The target is a CARDB domain-containing protein from Clostridium, possibly a single domain of it: MYVIPQVLPTIFVVNKSDQDLEDIFITIEDYRAKDPKIKKIKCGDTKTISIYNRGYAGTKALYLYHYDKNNVKHQYIIYDQMTAGYCNNIRVLITSVDKTGSLHFSVTLDYDNTRTH

The starting binder is this nanobody, numbered sequentially along the chain, as is the target: DVQLVESGGGLVNPGGSLRLSCAASGRTISNKVMGWFRQAPGKEREFVVAILRKTPFHDAVSLEGRFTISRDNAKNTVYLQINSLRPEDTAVYYCASSLPGPTGSLRSEGFYAYWGQGTLVTVSS

In silico complex, binder last:
């Protein structure tokens, strides 16, 4: 008897900025389903979210996006090698929000943590 | 490493159209994000549009679909089609290229490692 492992990637969004973040979306290039959303990440908090990444071929970009106070979309590549069935953790460390409403961040892949925690 | 050369700029009438080209040499652009920026006289350089693989990334609001990016990987070239030209589109237009495997904002200048020298577009008033 084999147990099929969980294969959805987990995205950790760490808010180390000086403001609360609202309505943070995750999507994949040419995604045809509803984009997952994190409603709010308070200063100093971490939220996790998963995205269904099956039913496509080849390599796609994983995006994070949000809208600023002027309803302008800000979109970022957080991983550009997404394949169907990718399941490793992706950690997005948000360090600031600039005057234009853009997020500044770094990304770490947690290969060492994919099977533990 | 990679050289980017823009061409196709010039003097055009309002309401006209123009196609800019960005020829890359030295390295293939097929696995890179390619972007267009512009700098109007006395202004900071601003993002226009970018393309990742075959998917364009548009600023959904400010340019109202007048700017269309495309790429021809066989010619190692990226294009910017500009329609319905207005005097405020007068600027030097720059082509830019990311490194492979980029993360960050496609709108940010820091996302792009290589830049062309620019091509001037002047829209008569």
């Amino acid at each position: 008897m084999y147990v099929i492992p969980q294969v959805l990637p987990t995205i950790f969004v760490v808010n180390k900025s000086d403001q609360d973040l609202e309505d943070i979306f995750i999507t994949i290039e040419d995604y045809r389903a509803k984009d997952p959303k994190i409603k709010k990440i308070k200063c100093g908090d971490t939220k996790t979210i998963s995205i269904y990444n099956r039913g496509y071929a080849g390599t796609k970009a994983l995006y994070l996006y949000h809208y600023d106070k002027n309803n302008v979309k800000h979109q970022y590549i957080i991983y550009d090698q997404m394949t169907a069935g990718y399941c490793n953790n992706i950690r997005v460390l948000i360090t600031s929000v600039d005057k234009t409403g853009s997020l500044h961040f770094s990304v770490t892949l947690d290969y060492d943590n994919t099977r533990t925690h | 490493d990679v050289q980017l050369v823009e061409s196709g700029g010039g003097l055009v009438n309002p309401g006209g159209s123009l196609r800019l080209s960005c020829a890359a040499s030295g390295r293939t652009i097929s696995n890179k994000v390619m972007g267009w920026f512009r700098q109007a006289p006395g202004k900071e350089r601003e993002f226009v549009v970018a393309i990742l693989r075959k998917t364009p990334f548009h600023d959904a609001v400010s340019l109202e679909g007048r700017f269309t990016i495309s790429r021809d990987n066989a010619k190692n070239t990226v294009y910017l089609q500009i329609n319905s030209l207005r005097p405020e589109d007068t600027a030097v237009y720059y082509c830019a290229s990311s490194l492979p495997g980029p993360t960050g904002s496609l709108r940010s200048e820091g996302f792009y490692a290589y830049w062309g020298q620019g091509t001037l577009v002047t829209v008569s008033s």

All structures and effects on binding described here are computed predictions, with no laboratory measurement behind them.

The first candidate carries D59S+S105R, and predicted affinity for the target improves. The starting nanobody has no reliable placement on the target, whereas this one settles into a defined position. Its Arg105, in CDR3, lies against target Tyr76, Leu103, His104 and Phe105 and forms a salt bridge with Asp98, while its Ser59, in CDR2, makes no consistent contact. The reach of arginine offers a plausible explanation, although the swaps are not tested separately. Both carry forward in the running best.

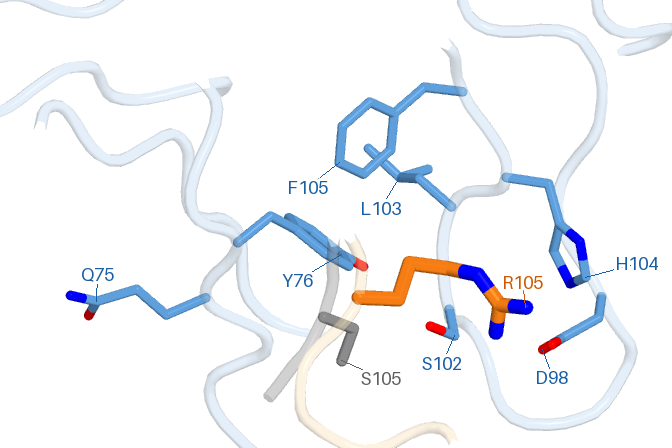
S105R is shown near target Tyr76, Asp98 and Phe105, with the old side chain gray, the new one orange and target residues blue. Each close-up shows one of several predicted models, with close polar atoms joined by dashes; a bond that most other predictions lack is treated as absent in the text.

T55Y+T103F is predicted to destabilize the complex greatly. In the running best, binder Thr55 grazes target Glu29, Asp30 and Tyr63, and binder Thr103 skims the target strand from Ile77 to Tyr79. With aromatic rings at both positions, the nanobody can no longer be placed reliably. A light contact need not mean that there is room to fill.

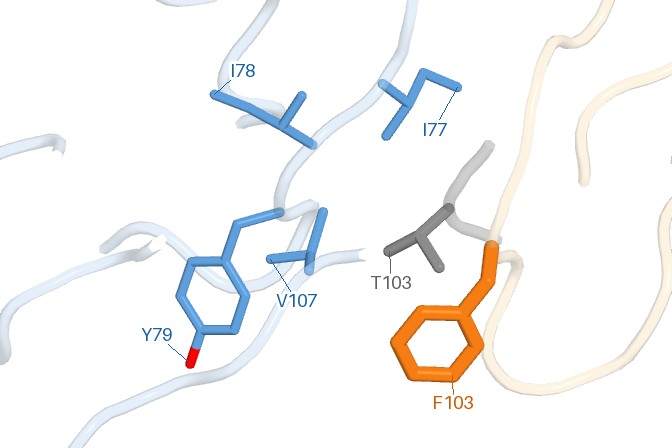
T103F is overlaid on the earlier design's pose beside target Ile77, Ile78, Tyr79 and Val107.

The expected consequence of L52I+F57W+R107W is much weaker binding. Before the swaps, binder Leu52 brushes the target around Tyr63, binder Phe57 rests on Tyr63 and Gln75, and binder Arg107 hydrogen-bonds to the backbone of Lys73. Afterward no dependable binding geometry emerges, perhaps because the bulky indoles are hard to accommodate against these strands.

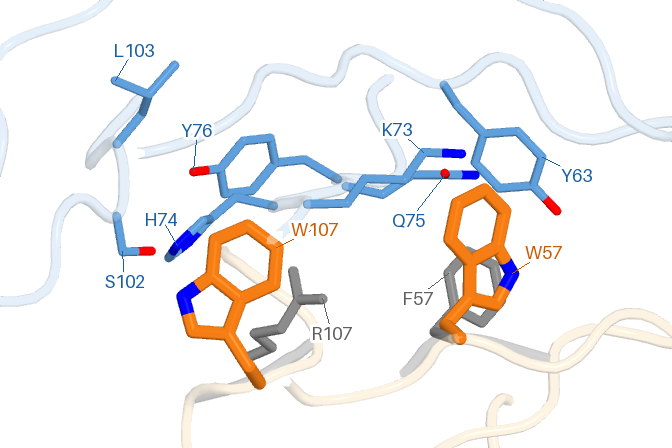
R107W and F57W are overlaid on the earlier design's pose near target Tyr63, Lys73, His74 and Gln75.

Once T103I+L106F is in the sequence, affinity is predicted to be lower. Both swaps enlarge CDR3 side chains near target Ile77, which Leu106 packs against and Thr103 only skims. The candidate's placement becomes uncertain, suggesting that shape matters more here than added hydrophobic surface.

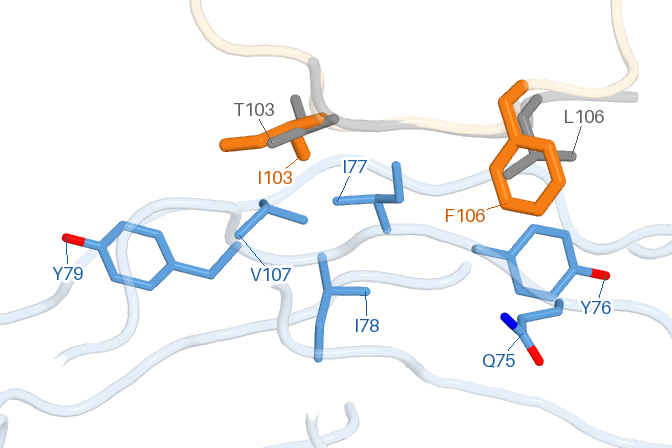
T103I and L106F are shown along the target strand from Gln75 to Tyr79.

The next candidate carries R53E+L106H, and modelled affinity worsens sharply. Binder Arg53 forms a salt bridge with target Glu29 in the running best, so glutamate would bring like charges together. Histidine meanwhile puts a polar ring where binder Leu106 meets target Ile77. Either could explain why no convincing complex forms.

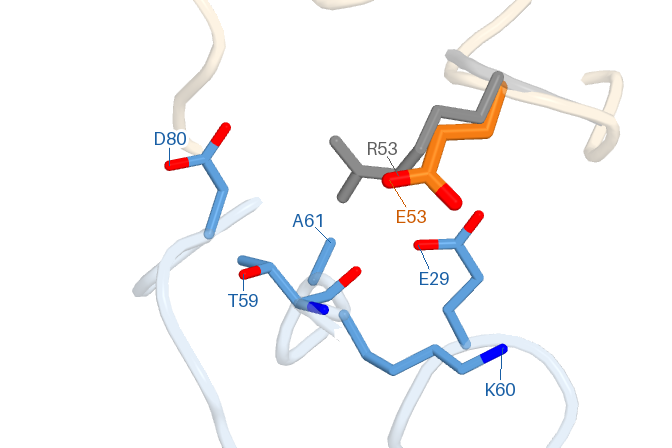
R53E is overlaid on the earlier design's pose among target Glu29, Thr59, Lys60 and Asp80.

The computed outcome of T55F+R105T is a less stable complex. Threonine is uncharged and probably too short to reproduce the contacts of binder Arg105 with target Asp98 and the patch around Tyr76. Phenylalanine at binder position 55 also brings a nonpolar ring toward the target's acidic Glu29 and Asp30. With both changes, the nanobody loses its defined position.

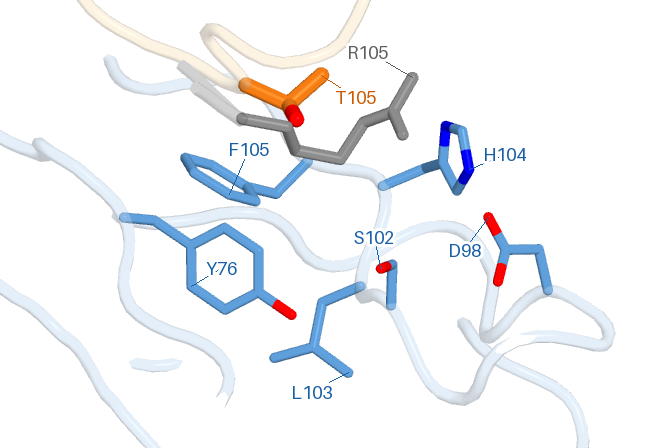
R105T is shown with target Tyr76, Asp98, Leu103, His104 and Phe105.

The predicted consequence of L52V+P102D is weakened binding. Binder Leu52 and Pro102 make only glancing contacts, the former around target Tyr63 and the latter with Ile77 and Asp80, yet the candidate has no reliable placement. Losing proline may loosen CDR3, and the new aspartate may be repelled by target Asp80.

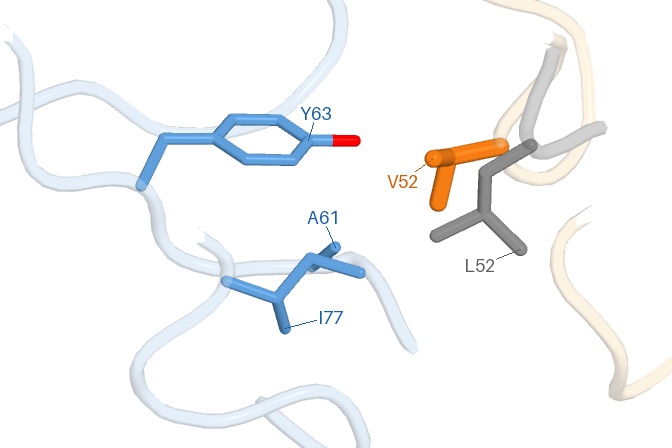
L52V is shown beside target Ala61, Tyr63 and Ile77.

With T103F+R107W in the sequence, expected affinity is lower. Large rings replace binder Thr103, which skims the target near Ile78, and binder Arg107, which bonds to the backbone of target Lys73. The binding geometry is again unresolved. Each swap has now fared poorly with different partners, which casts suspicion on both without isolating either.

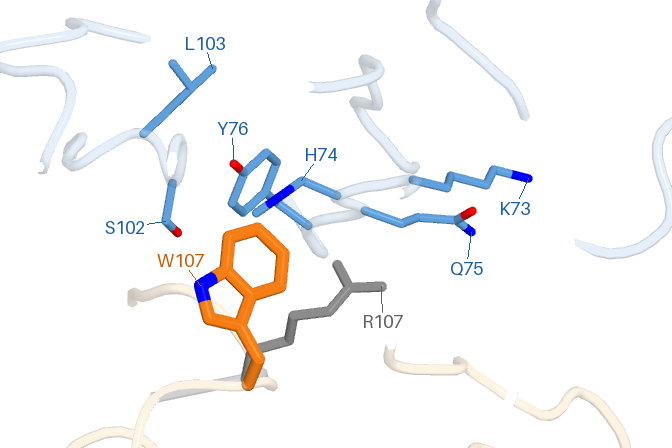
R107W is overlaid on the earlier design's pose near target Lys73, His74 and Tyr76.

A further candidate carries R53K+F57Y+G104D, and predicted affinity falls steeply. In the running best, binder Arg53 pairs with target Glu29, binder Phe57 lies on Tyr63 and Gln75, and binder Gly104 shares a backbone hydrogen bond with Ile77. The candidate finds no settled position. Lysine keeps the charge but lacks arginine's spread of hydrogen-bond donors, and so close an approach of backbones may leave little room for aspartate.

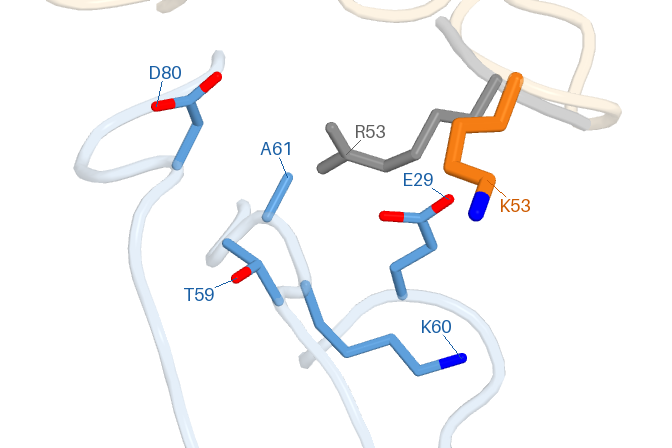
R53K is overlaid on the earlier design's pose among target Glu29, Thr59, Lys60 and Asp80.

L52N+K54S+R105E is predicted to stabilize the complex greatly. Binder Asn52 hydrogen-bonds to target Tyr63, which leucine only brushed, while Ser54, like the lysine before it, stays in light contact with target Glu29. Binder Glu105 gives up the salt bridge to Asp98, but hydrogen-bonds to target His74 and Ser102 and lies against His74 and Tyr76.

Neighboring binder residues adjust too: Arg53 packs against target Glu29, Thr55 bonds to target Asp30, and Phe57 exchanges target Tyr63 for Lys73. Better-matched polar partners across both loops probably account for the gain, though no single swap can claim it. All three enter the running best.

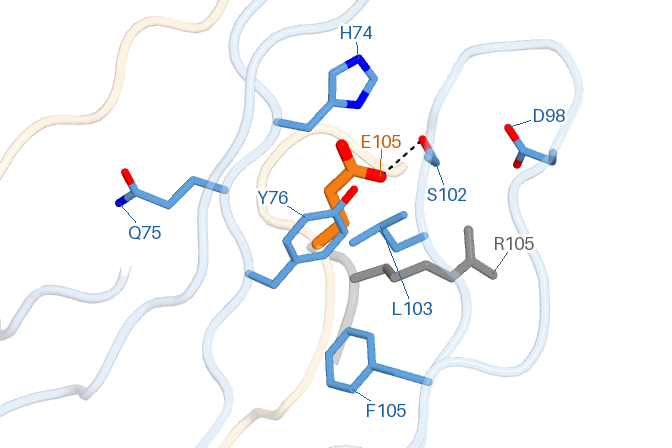
R105E is shown with target His74, Tyr76, Asp98 and Ser102.

The modelled consequence of M34V+P102R is strengthened binding. Binder position 34, in CDR1, has no consistent target contact before or after, and Arg102 only grazes target Ile77 and Asp80, as proline did. Nearby packing shifts, with binder Thr103 trading target Phe105 for Ile77, and binder Leu106 trading target Tyr63 and Tyr76 for Gln75. A positive charge near Asp80 may help, but the contacts do not clearly explain the result. This candidate becomes the running best.

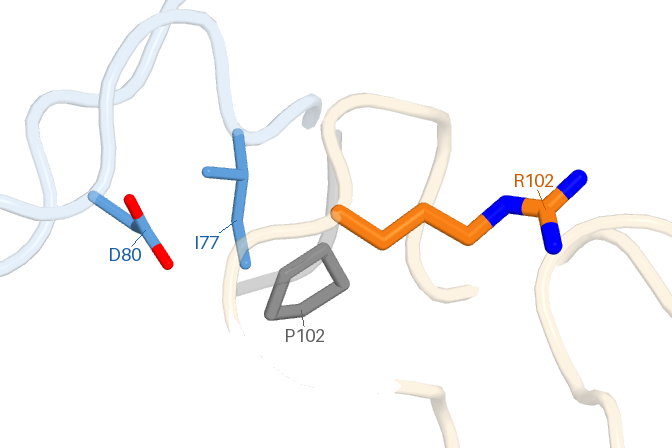
P102R is shown beside target Ile77 and Asp80.

Once F57Y+R107H is in the sequence, affinity is predicted to be much lower. Binder Tyr57 keeps phenylalanine's contact with target Gln75 but loses Lys73, and binder His107 merely brushes Lys73 where arginine lay against His74. Binder Ser59, which by now hydrogen-bonds to the backbone of target Lys73, loses that hold, and Glu105 stops packing against target His74. This end of the interface seems to loosen, and a new bond from binder Arg53 to target Thr59 does not compensate.

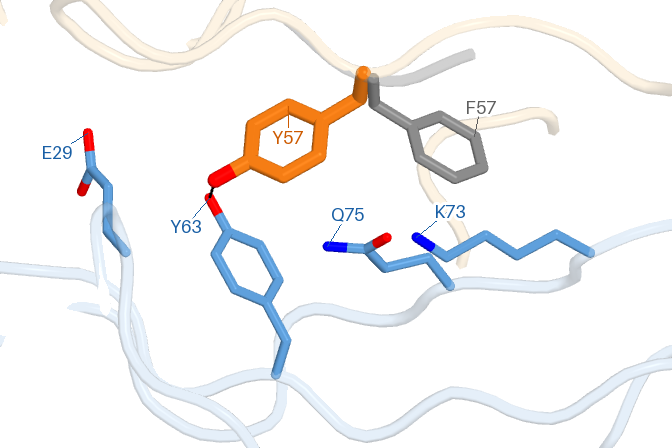
F57Y is shown with target Glu29, Tyr63, Lys73 and Gln75.

The next candidate carries R53H+E105T, and computed affinity worsens markedly. In the running best, binder Arg53 pairs with target Glu29, lies along Lys60 and bonds to the backbones of Thr59 and Asp80, while binder Glu105 bonds to His74 and Ser102. The shorter, largely neutral replacements probably cannot span these partners, and no trustworthy placement remains.

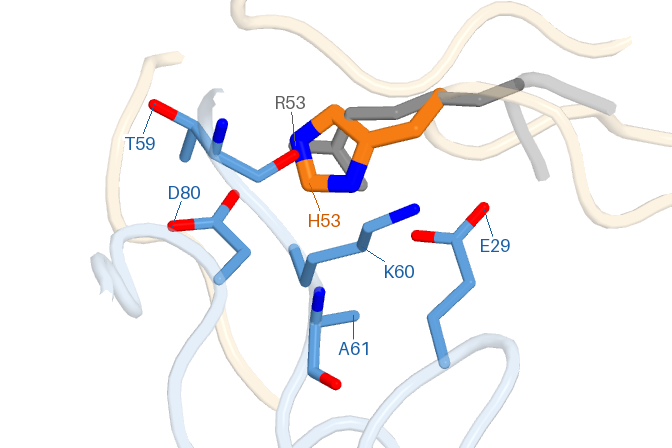
R53H is shown among target Glu29, Thr59, Lys60 and Asp80.

The predicted outcome of N52Q+L106I is a far less stable complex. Binder Gln52 still bonds to target Tyr63, and binder Ile106 retains the backbone bond to Gln75 and the contact with Ile77, though it no longer packs against Gln75. Farther off, binder Phe57 and Ser59 both let go of target Lys73. New packing of Phe57 on target Tyr63 and of binder Phe111 on target Ile77 does not make up the difference. Small changes in length and branching may thus displace neighboring contacts.

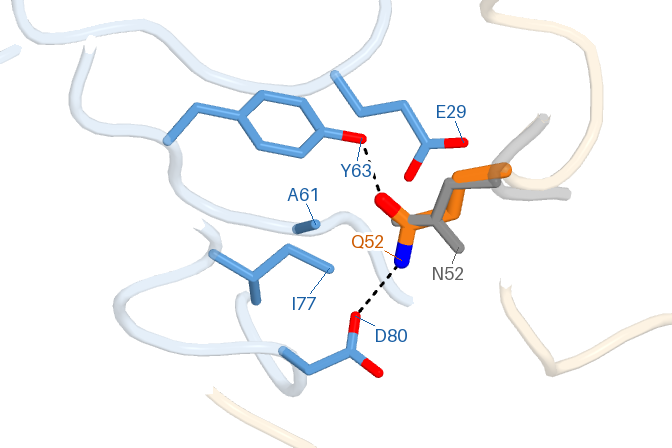
N52Q is shown near target Ala61, Tyr63 and Ile77.

The expected consequence of K32A+V33A is stronger binding. Neither CDR1 alanine makes lasting contact with the target, and of the old residues only Val33 grazed it, at Ile77. The contacts change mainly in CDR2, where Asn52 now lies against target Ile77, Arg53 gains a hydrogen bond to target Thr59, and Ser54 gains one to target Glu29, while Thr55 loses its bond to target Asp30. Trimming CDR1 may give the adjacent loop room to settle. Both swaps join the running best.

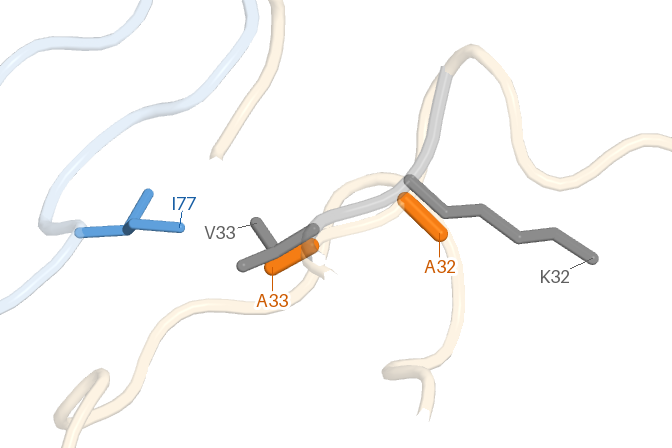
V33A and K32A are shown with target Ile77.

With R53S+F57Y+S59E in the sequence, predicted affinity is far lower. Serine cannot replace the salt bridges that binder Arg53 now makes with target Glu29 and Asp80. The other swaps alter binder Phe57, which rests on target Lys73 and Gln75, and binder Ser59, which bonds to the Lys73 backbone. The nanobody has no dependable placement, plausibly because both parts of the CDR2 grip are disturbed together.

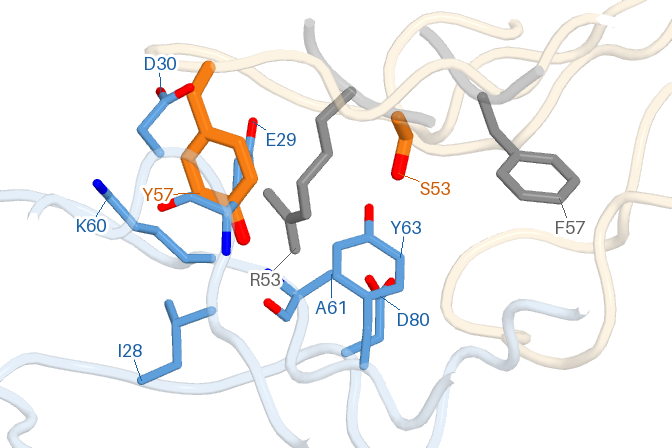
R53S and F57Y are overlaid on the earlier design's pose near target Glu29, Lys60, Tyr63 and Asp80.

The best design overall carries K32A+V33A+M34V+L52N+K54S+D59S+P102R+S105E, has a confidently modelled interface and is predicted to bind far better than the start: DVQLVESGGGLVNPGGSLRLSCAASGRTISNAAVGWFRQAPGKEREFVVAINRSTPFHSAVSLEGRFTISRDNAKNTVYLQINSLRPEDTAVYYCASSLPGRTGELRSEGFYAYWGQGTLVTVSS

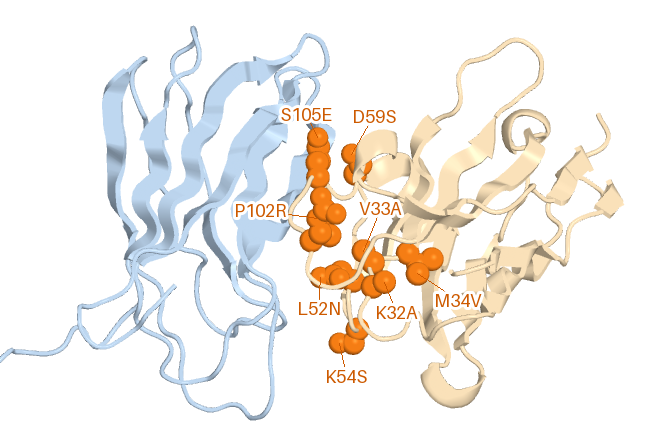
The whole final complex is shown with the target pale blue, the binder pale orange and the side chains that differ from the start as orange spheres.

The predictions favor a binder that pairs its backbone with the target strand running through Lys73, Gln75 and Ile77, here using Ser59, Leu106 and Gly104 respectively. Along that strand they favor closely fitted side chains: binder Thr103, Leu106 and Phe111 gather around target Ile77, binder Phe57 covers Lys73 and Gln75, and binder Arg107 lies against His74.

Around this core, they favor polar groups of suitable reach. Arginine at binder position 53 engages the target's loop residues Glu29, Thr59 and Asp80, asparagine at 52 bonds to Tyr63, serine at 54 to Glu29, and glutamate at 105 to His74 and Ser102. Smaller CDR1 side chains appear to help indirectly.

The disfavored candidates put aromatic rings at binder positions 55, 103 or 107, enlarge Phe57 or Gly104, or replace Arg53 or Leu106, even conservatively. Because every swap came with others, these preferences are inferred from combinations. Taken together, the predictions favor preserving the strand pairing and matching the polar groups beside it over adding hydrophobic bulk.